# Designing a minibinder for a DUF3168 domain-containing protein

The target is a bacterial DUF3168 domain-containing protein.

Target sequence: MTQLSVAQNLYTMLTGSTALMAKIKGVYDVVPENTAGPYIAIGQLQSLRGRLLSDNERAWYADIHIWSSYQGRKEVLEIADLISPVIPPGWFAEELTVIQDPSGWYHGVLTLKGYDR

Starting minibinder sequence: SLFRIYRRVMALASPAGSIDSHIHILTQGFEDIEAELNRLGPKGRAHLSEARSAYERALSDLKALKKYDPAEVDRIMNGFLDVIERITIRLN

Folding the sequences together gives this model.
């Protein structure tokens, strides 16, 4: 498992969902300036020793960013719900965090956790 | 847990964000870390001064930026996160 292969798999699984792609402007590694929302950005991958701070388990963390200008949490939550069924095999949704950015947009981060096989 | 707060701050920090976005994320992250350190009792509270100093340095550095510079923002945020990581390790 490599950073590149994980990123390619996430991109392929997300963009292969017709339902998801109908709801967003695109999926980006590098978000172009002034990109209209809603969109998904794939964050950097992290390989951490499992629970780095308590044991020797090896794990990967992948963060899927959802950006939305809809006034409220609804659109981010709807998009996150569309991501859940297309999460690659071997990965699990660990946490969804949604904040209102100072810009007024809503920023969701869906954190996926995976283990090396 | 302190590890979960650390991971959340790291995840929310994004090149797509602005300087203001990072100030918001840093400040909320520190408030959560402060609460967690207090919840952990005397052993956690022993690290409050170090965590606060790291927060105040990162905040001051972010406010000093005249324009968004991804490399500088990344360096500043990682400086804070490195301190929190060290504290988390000591509390394990």
């Amino acid at each position: 498992m490599t950073q590149l292969s994980v990123a390619q798999n996430l991109y392929t699984m997300l963009t292969g969902s017709t339902a998801l792609m109908a709801k967003i402007k695109g999926v980006y590694d590098v978000v172009p300036e002034n990109t209209a929302g809603p969109y998904i950005a794939i964050g950097q991958l992290q390989s951490l020793r499992g629970r780095l701070l308590s044991d020797n388990e090896r794990a990967w963390y992948a963060d899927i960013h959802i950006w939305s200008s809809y006034q409220g949490r609804k659109e981010v939550l709807e998009i996150a719900d569309l991501i859940s069924p297309v999460i690659p095999p071997g990965w699990f949704a660990e946490e969804l965090t949604v904040i209102q950015d100072p810009s007024g947009w809503y920023h969701g981060v869906l954190t996926l956790k995976g283990y090396d096989r | 847990s302190l590890f979960r707060i650390y991971r959340r701050v790291m995840a929310l920090a994004s090149p797509a964000g602005s300087i203001d976005s990072h100030i918001h994320i840093l400040t909320q992250g520190f408030e959560d870390i402060e609460a967690e350190l207090n919840r952990l009792g005397p052993k956690g509270r022993a690290h409050l001064s170090e965590a606060r100093s790291a927060y105040e340095r990162a905040l001051s550095d972010l406010k000093a930026l005249k324009k968004y510079d991804p490399a500088e923002v990344d360096r500043i945020m990682n400086g804070f996160l490195d301190v929190i990581e060290r504290i988390t390790i000591r509390l394990n």

All structures and binding effects described here are model predictions, not experimental measurements.

## Helices 1 and 2 against the target's strands

The first candidate, Leu12→Met + His24→Phe + Asn78→Asp, is a better predicted binder than the starting design. On binder helix 1, Met12 keeps leucine's contacts with target Thr97, Ile99 and Val109 and also reaches His107. On helix 2, Phe24 still rests against target Pro102 and adds Ile99, while binder Ala16 picks up target Trp67. Position 78, on helix 4, has no lasting contact either way. Better coverage of a largely hydrophobic patch may explain the gain, though no single change can be credited. This design becomes the parent, the best so far and the base for further changes.

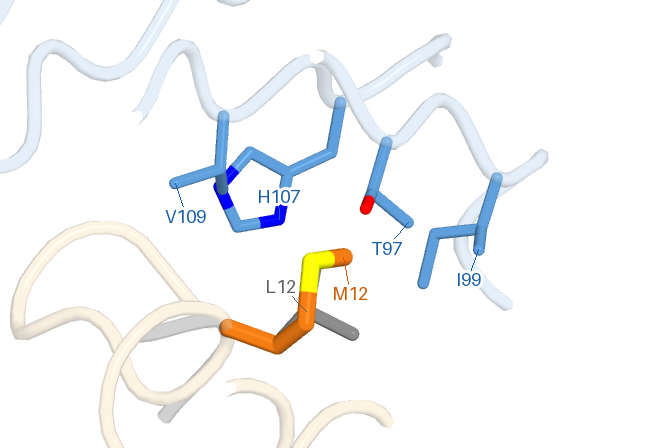
Leu12→Met beside target Thr97, Ile99, His107 and Val109, with the old side chain gray, the new one orange and target residues blue. In every panel, a dashed line is a polar contact in that particular model; the text goes by what most predictions agree on, which may be fewer bonds.

Ser14→Arg + Ser21→Glu + Glu85→His is expected to be a much weaker binder, and no reliable complex emerges. In the parent, Ser14 touches target His65, Ser21 hydrogen-bonds to target Asp101, and Glu85 on helix 4 forms a salt bridge with target Arg51. The candidate puts a negative charge near Asp101 and removes one beside Arg51, and either could be costly.

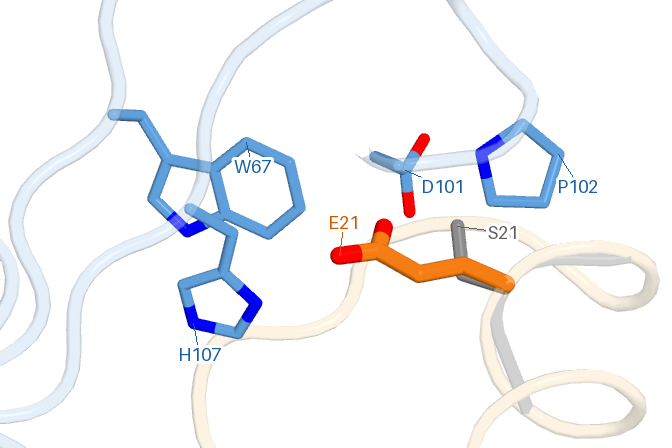
Ser21→Glu overlaid on the parent's pose, near target Trp67, Asp101, Pro102 and His107.

Met10→Ala + Met12→Leu + Ser14→Gln, all on helix 1, is inferior by the score. Ala10 loses methionine's contact with target Gln46, Leu12 lets go of target Thr97, and Gln14 touches target His65 as serine did. Binder Phe3 gains packing on target Tyr61, but binder Ala16 and Ile89 part from Trp67 and Leu52. The net loss of packing is a plausible cause, and the parent stays.

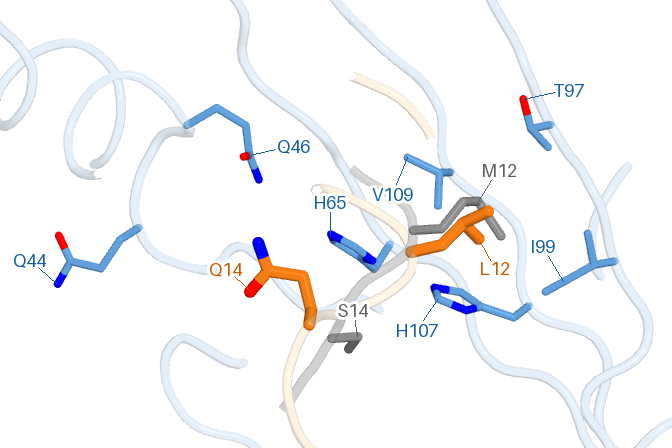
Met12→Leu and Ser14→Gln with target Gln46, His65, Thr97, Ile99, His107 and Val109.

Arg7→Lys + Met12→Gln + Ser21→Lys is predicted to be severely damaging, leaving the binder without a dependable placement. The parent's Arg7, on helix 1, hydrogen-bonds to target Gln46, lies against Tyr61 and pairs with Asp63. Lysine keeps the charge but lacks the flat guanidinium group that suits this combination. Gln12 also brings a polar amide to the patch around target Ile99, and Lys21 replaces the hydroxyl that bonds to Asp101.

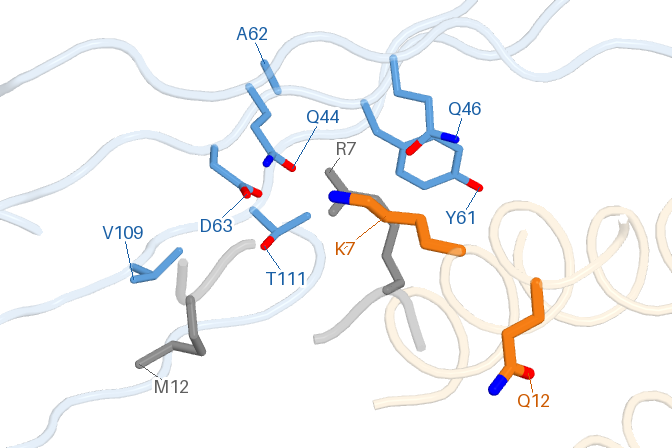
Arg7→Lys and Met12→Gln with target Gln46, Tyr61, Asp63, Val109 and Thr111.

## The Arg51 loop and neighboring strands

Phe3→Met + Arg4→Glu + Glu85→Ala is a far poorer predicted binder, with no trustworthy pose. At the start of helix 1, the parent's Phe3 only grazes target Leu48 and Tyr61, while Arg4 pairs with target Glu94. Reversing that charge probably creates repulsion, and Ala85 cannot form the salt bridge to target Arg51.

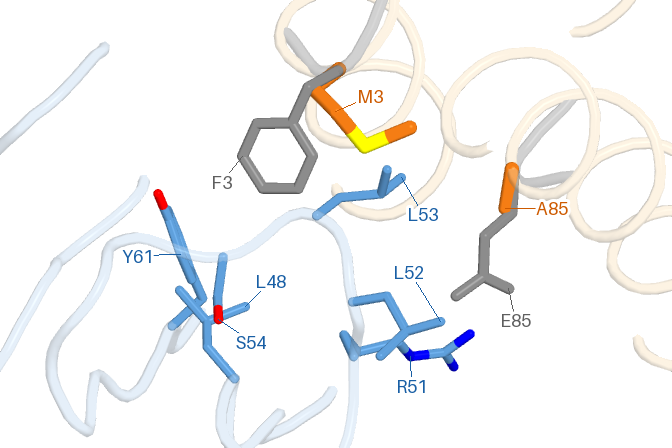
Phe3→Met and Glu85→Ala overlaid on the parent's pose, near target Leu48, Arg51, Leu53 and Tyr61.

With Tyr6→Gln + Ala11→Ile + Thr88→Trp, the design is expected to be much weaker, and its position on the target is uncertain. The parent's Tyr6 hydrogen-bonds to target Arg51, and Ala11 sits close enough to target His65 for a backbone hydrogen bond. A branched isoleucine may not fit there. Thr88, on helix 4, has no persistent contact in this parent, so the tryptophan's role is unclear.

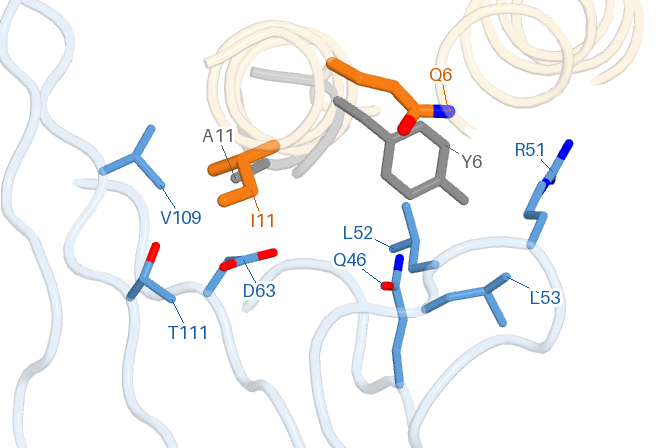
Ala11→Ile and Tyr6→Gln with target Gln46, Arg51, Asp63 and Val109.

Glu85→Gln, on its own, is predicted to be strongly damaging. Glutamate lies against target Arg51 and forms a salt bridge with it, whereas glutamine only brushes it. Binder Ile89 and Ala16 also lose target Leu52 and Trp67. The two side chains are nearly the same shape, so the negative charge appears to be what matters. That fits the earlier candidates carrying His85 and Ala85, and the parent keeps its glutamate.

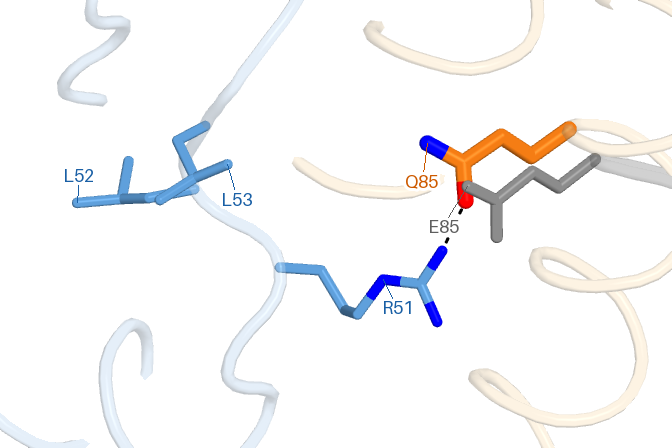
Glu85→Gln beside target Arg51, Leu52 and Leu53.

Tyr6→Phe + Ala11→Tyr + Ala16→Glu is far inferior by the score and yields no convincing complex. Phe6 lacks the hydroxyl for bonding to target Arg51. Tyr11 adds bulk where the binder's backbone approaches target His65, echoing the possible crowding from isoleucine. In the loop after helix 1, Glu16 places a charge where alanine nestles against target Tyr39 and Trp67.

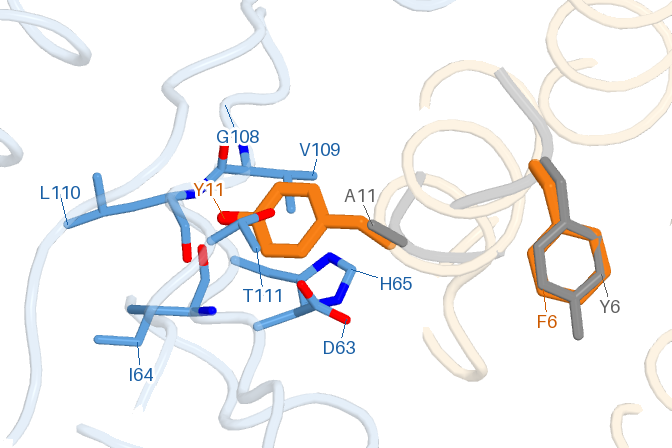
Ala11→Tyr and Tyr6→Phe overlaid on the parent's pose, near target Asp63, His65, Val109 and Thr111.

The helix 1 combination Phe3→Tyr + Arg4→His + Ser14→Asn is a poorer predicted binder. Tyr3 improves on phenylalanine's glancing contacts, packing against target Leu52 and hydrogen-bonding to Tyr61, and Asn14 touches target His107 as well as His65. However, His4 gives up the salt bridge to target Glu94, and binder Tyr6 loses its bond to Arg51. The losses seem to outweigh the additions, and the parent is unchanged.

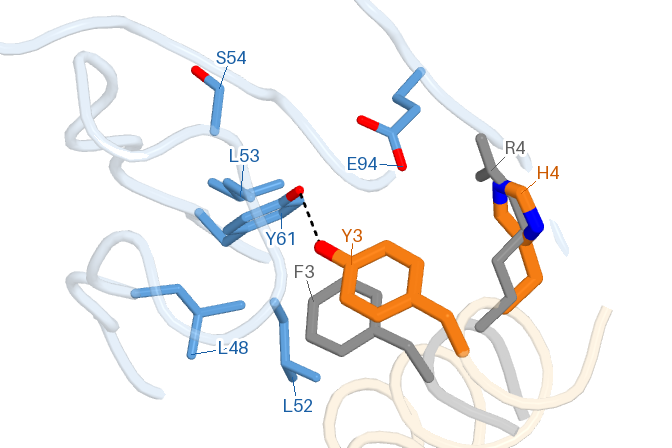
Phe3→Tyr and Arg4→His with target Leu48, Leu52, Tyr61 and Glu94.

Phe3→Leu + Tyr6→Leu + Asp20→Asn is expected to be a considerably weaker binder, with no reliable docking. The leucines replace aromatic rings near target Leu48, Tyr61 and Arg51, and Leu6 cannot make tyrosine's hydrogen bond. On helix 2, Asn20 neutralizes a residue that rests on target Pro102. The individual effects cannot be separated.

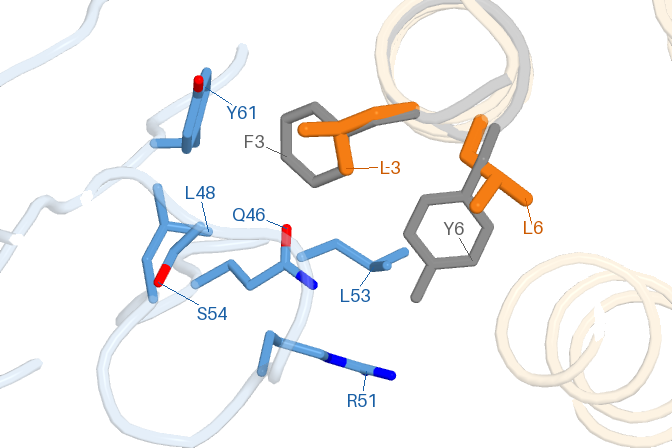
Phe3→Leu and Tyr6→Leu overlaid on the parent's pose, near target Leu48, Arg51, Leu53 and Tyr61.

For Phe3→Leu + Arg8→Tyr + Ala13→His, the predicted damage is large, and the binder again finds no clear placement. Tyr8 cannot replace arginine's salt bridge to target Glu95, a plausible cost. Leu3 removes the ring near target Tyr61, and His13 enlarges a helix 1 residue that only skims target His65.

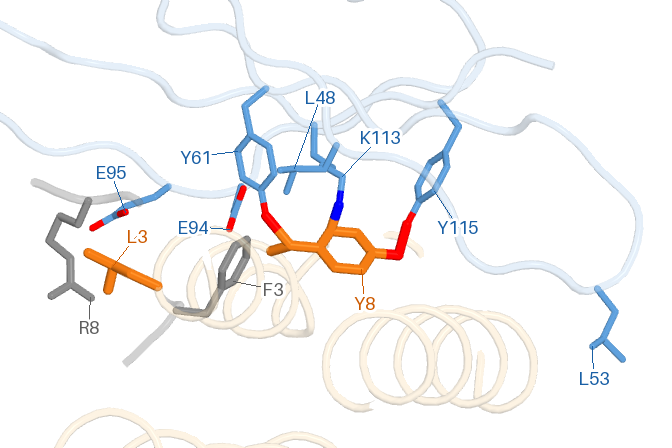
Phe3→Leu and Arg8→Tyr with target Leu48, Tyr61, Glu94 and Glu95.

## Around His65, Trp67 and Ile99

Pro15→Asn is predicted to be advantageous. Proline, at the end of helix 1, makes no lasting target contact, whereas asparagine lies against target His65 and hydrogen-bonds to Trp67. A small amide suits these polar aromatic side chains, and removing proline may also free the backbone. Elsewhere, binder Phe3 and Arg4 gain packing on target Tyr61 and Glu94, while binder Tyr6, Met12 and Ala16 lose their contacts with Arg51, Val109 and Trp67, respectively. As the only change, Asn15 earns the credit, and it is carried into the new parent.

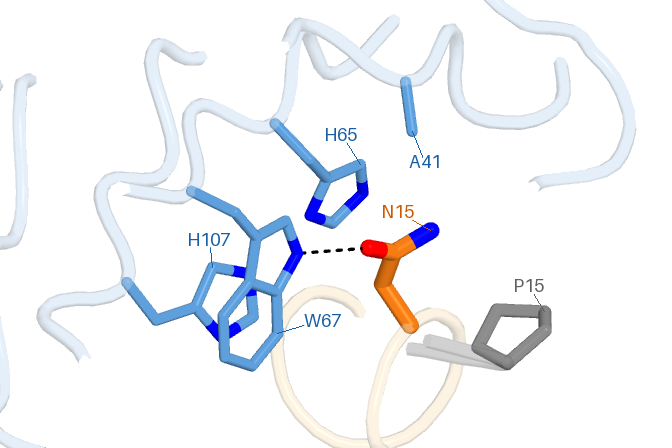
Pro15→Asn with target Ala41, His65, Trp67 and His107.

Val9→Ile + Met12→Leu + Asp32→Ala is expected to be a stronger binder. In this parent, Met12 touches target Thr97 and Ile99, while Leu12 sits against Ile99, His107 and Val109. Binder Arg4 loses its packing on target Glu94 but keeps the salt bridge. Positions 9 and 32, on helices 1 and 2, have no steady contact before or after, so any contribution is probably indirect. Leucine also appeared in an earlier, poorer candidate, so it cannot be called generally better than methionine. All three changes pass to the new parent.

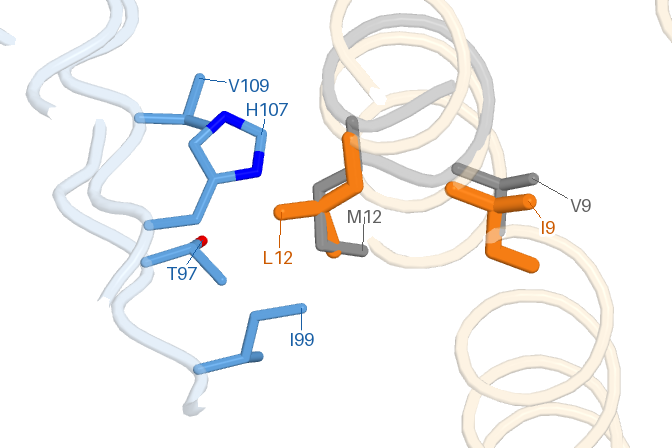
Met12→Leu and Val9→Ile with target Thr97, Ile99, His107 and Val109.

Arg7→Gln + Leu12→Phe + Phe24→Trp is far inferior by the score. Gln7 still touches target Tyr61 but loses both the hydrogen bond to Gln46 and the salt bridge to Asp63. Trp24 keeps target Pro102 but leaves Ile99. Phe12 adds target Thr97 to leucine's contacts, and binder Ala11 gains Val109, but the extra packing apparently cannot compensate.

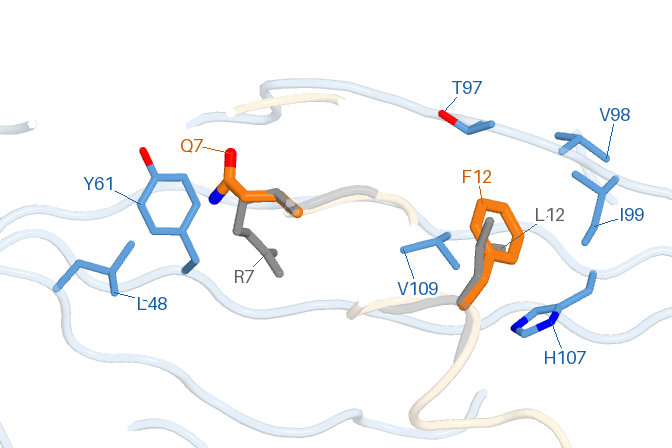
Leu12→Phe and Arg7→Gln with target Leu48, Tyr61, Thr97, Ile99, His107 and Val109.

## Helix 3 and the flanks of the interface

Ser49→Asp is predicted to be tolerated, scoring about the same as the parent. Neither side chain at this helix 3 position makes steady contact with the target, so the new charge probably has little to act on. The change is not kept.

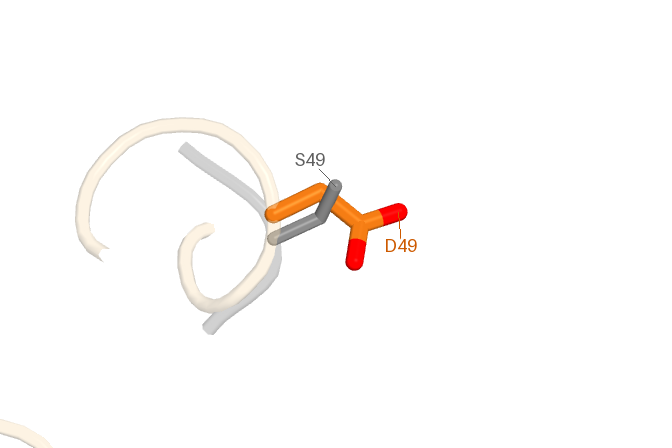
Ser49→Asp, with no target residue close enough to draw.

Phe3→Leu + Leu12→Val + Ile25→Leu is a much poorer predicted binder. Leu3 holds on to target Leu48 and Leu52 but loses Tyr61. The shorter Val12 barely reaches target Ile99, His107 and Val109, and Leu25 on helix 2 loses isoleucine's faint contact with Ile99. Binder Arg4 gains a salt bridge to target Glu95, which seems too little to offset the looser packing.

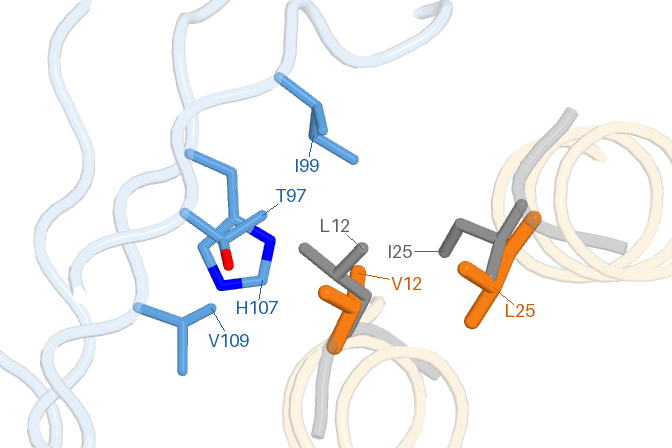
Leu12→Val and Ile25→Leu with target Thr97, Ile99, His107 and Val109.

Arg4→Ser + Asn15→Lys + Asp20→Glu is expected to be far weaker, and no dependable complex is found. Ser4 cannot form the salt bridge to target Glu94, and Lys15 puts a long, charged chain where the compact amide meets target His65 and Trp67. These look like bigger disturbances than lengthening Asp20, which only grazes target Pro102.

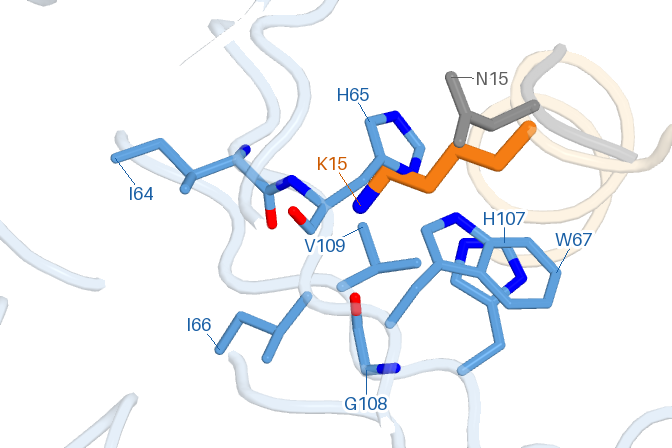
Asn15→Lys overlaid on the parent's pose, near target His65, Trp67, His107 and Val109.

Phe3→Leu + Arg7→Met + Asp20→His is predicted to be heavily damaging, with the binding pose left unresolved. Methionine offers neither arginine's charge for target Asp63 nor its hydrogen bond to Gln46. Leu3 removes the ring that lies against target Leu48, Leu52 and Tyr61, so both changes may weaken the same region. His20's effect near target Pro102 is unclear.

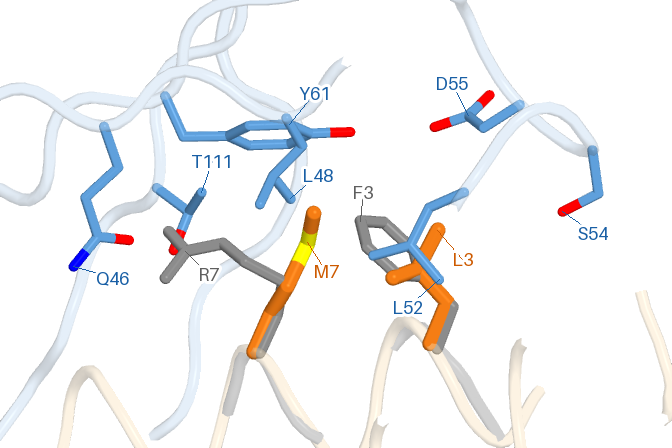
Arg7→Met and Phe3→Leu overlaid on the parent's pose, near target Gln46, Leu48, Leu52 and Tyr61.

Ile25→Met + Thr88→Leu + Asn92→Tyr is markedly inferior by the score. Met25 skims target Ile99 just as isoleucine does. Leu88 loses threonine's packing on target Leu52, and at the binder's C-terminus Tyr92 loses asparagine's light contacts with Leu52, Leu53 and Ser54. Binder Arg7 also drops its hydrogen bond to target Gln46, and Arg8 its salt bridge to Glu95. The larger side chains may shift the binder, though the contacts do not establish how.

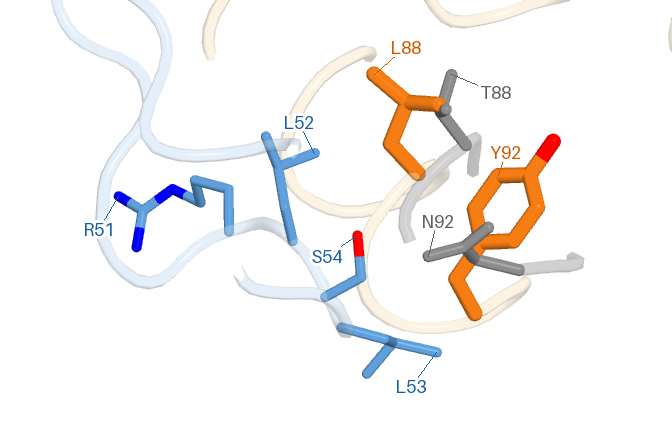
Asn92→Tyr and Thr88→Leu with target Arg51, Leu52, Leu53 and Ser54.

## The design as a whole

The best design overall is the parent produced by Val9→Ile + Met12→Leu + Asp32→Ala. It is a far better predicted binder than the start, and its interface is modelled with confidence. With position 12 back at leucine, its net changes are Val9→Ile + Pro15→Asn + His24→Phe + Asp32→Ala + Asn78→Asp.

Final sequence: SLFRIYRRIMALASNAGSIDSHIFILTQGFEAIEAELNRLGPKGRAHLSEARSAYERALSDLKALKKYDPAEVDRIMDGFLDVIERITIRLN

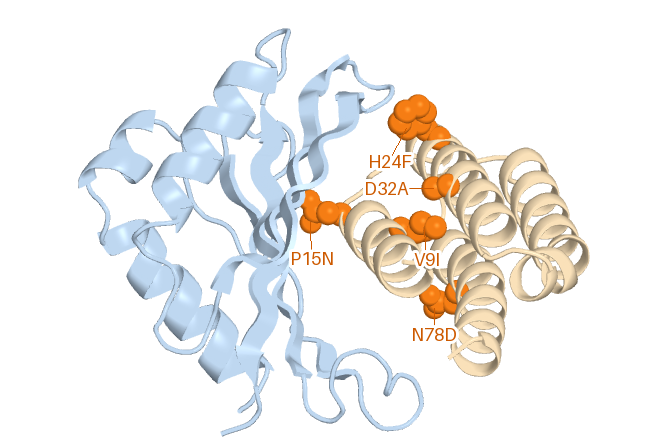
The final complex, with the target pale blue, the binder pale orange and side chains that differ from the start as orange spheres.

## What this target wants from a binder

The predictions favor a helix 1 that matches the acidic residues on the target's strands: binder Arg4 for Glu94, Arg8 for Glu95, and Arg7 for Asp63, Gln46 and Tyr61. Every candidate replacing one of these arginines scores worse, although each also carries other changes.

For packing, they favor binder Phe3 against target Leu48, Leu52 and Tyr61, Met10 against Gln46, leucine or methionine at position 12 near Ile99, and Phe24 across Ile99 and Pro102. Binder Thr88 and Ile89 cover target Leu52. Small polar side chains supply hydrogen bonds, from binder Asn15 to target Trp67 and from Ser21 to Asp101.

The clearest single-change evidence supports asparagine at position 15 and a negative charge at position 85, near the target's Arg51 loop, although that salt bridge is not among the final model's steady contacts. More tentatively, the predictions argue against bulk at binder position 11, a short or polar side chain at 12, long charged ones at 15 and 21, and larger residues at 88 and 92.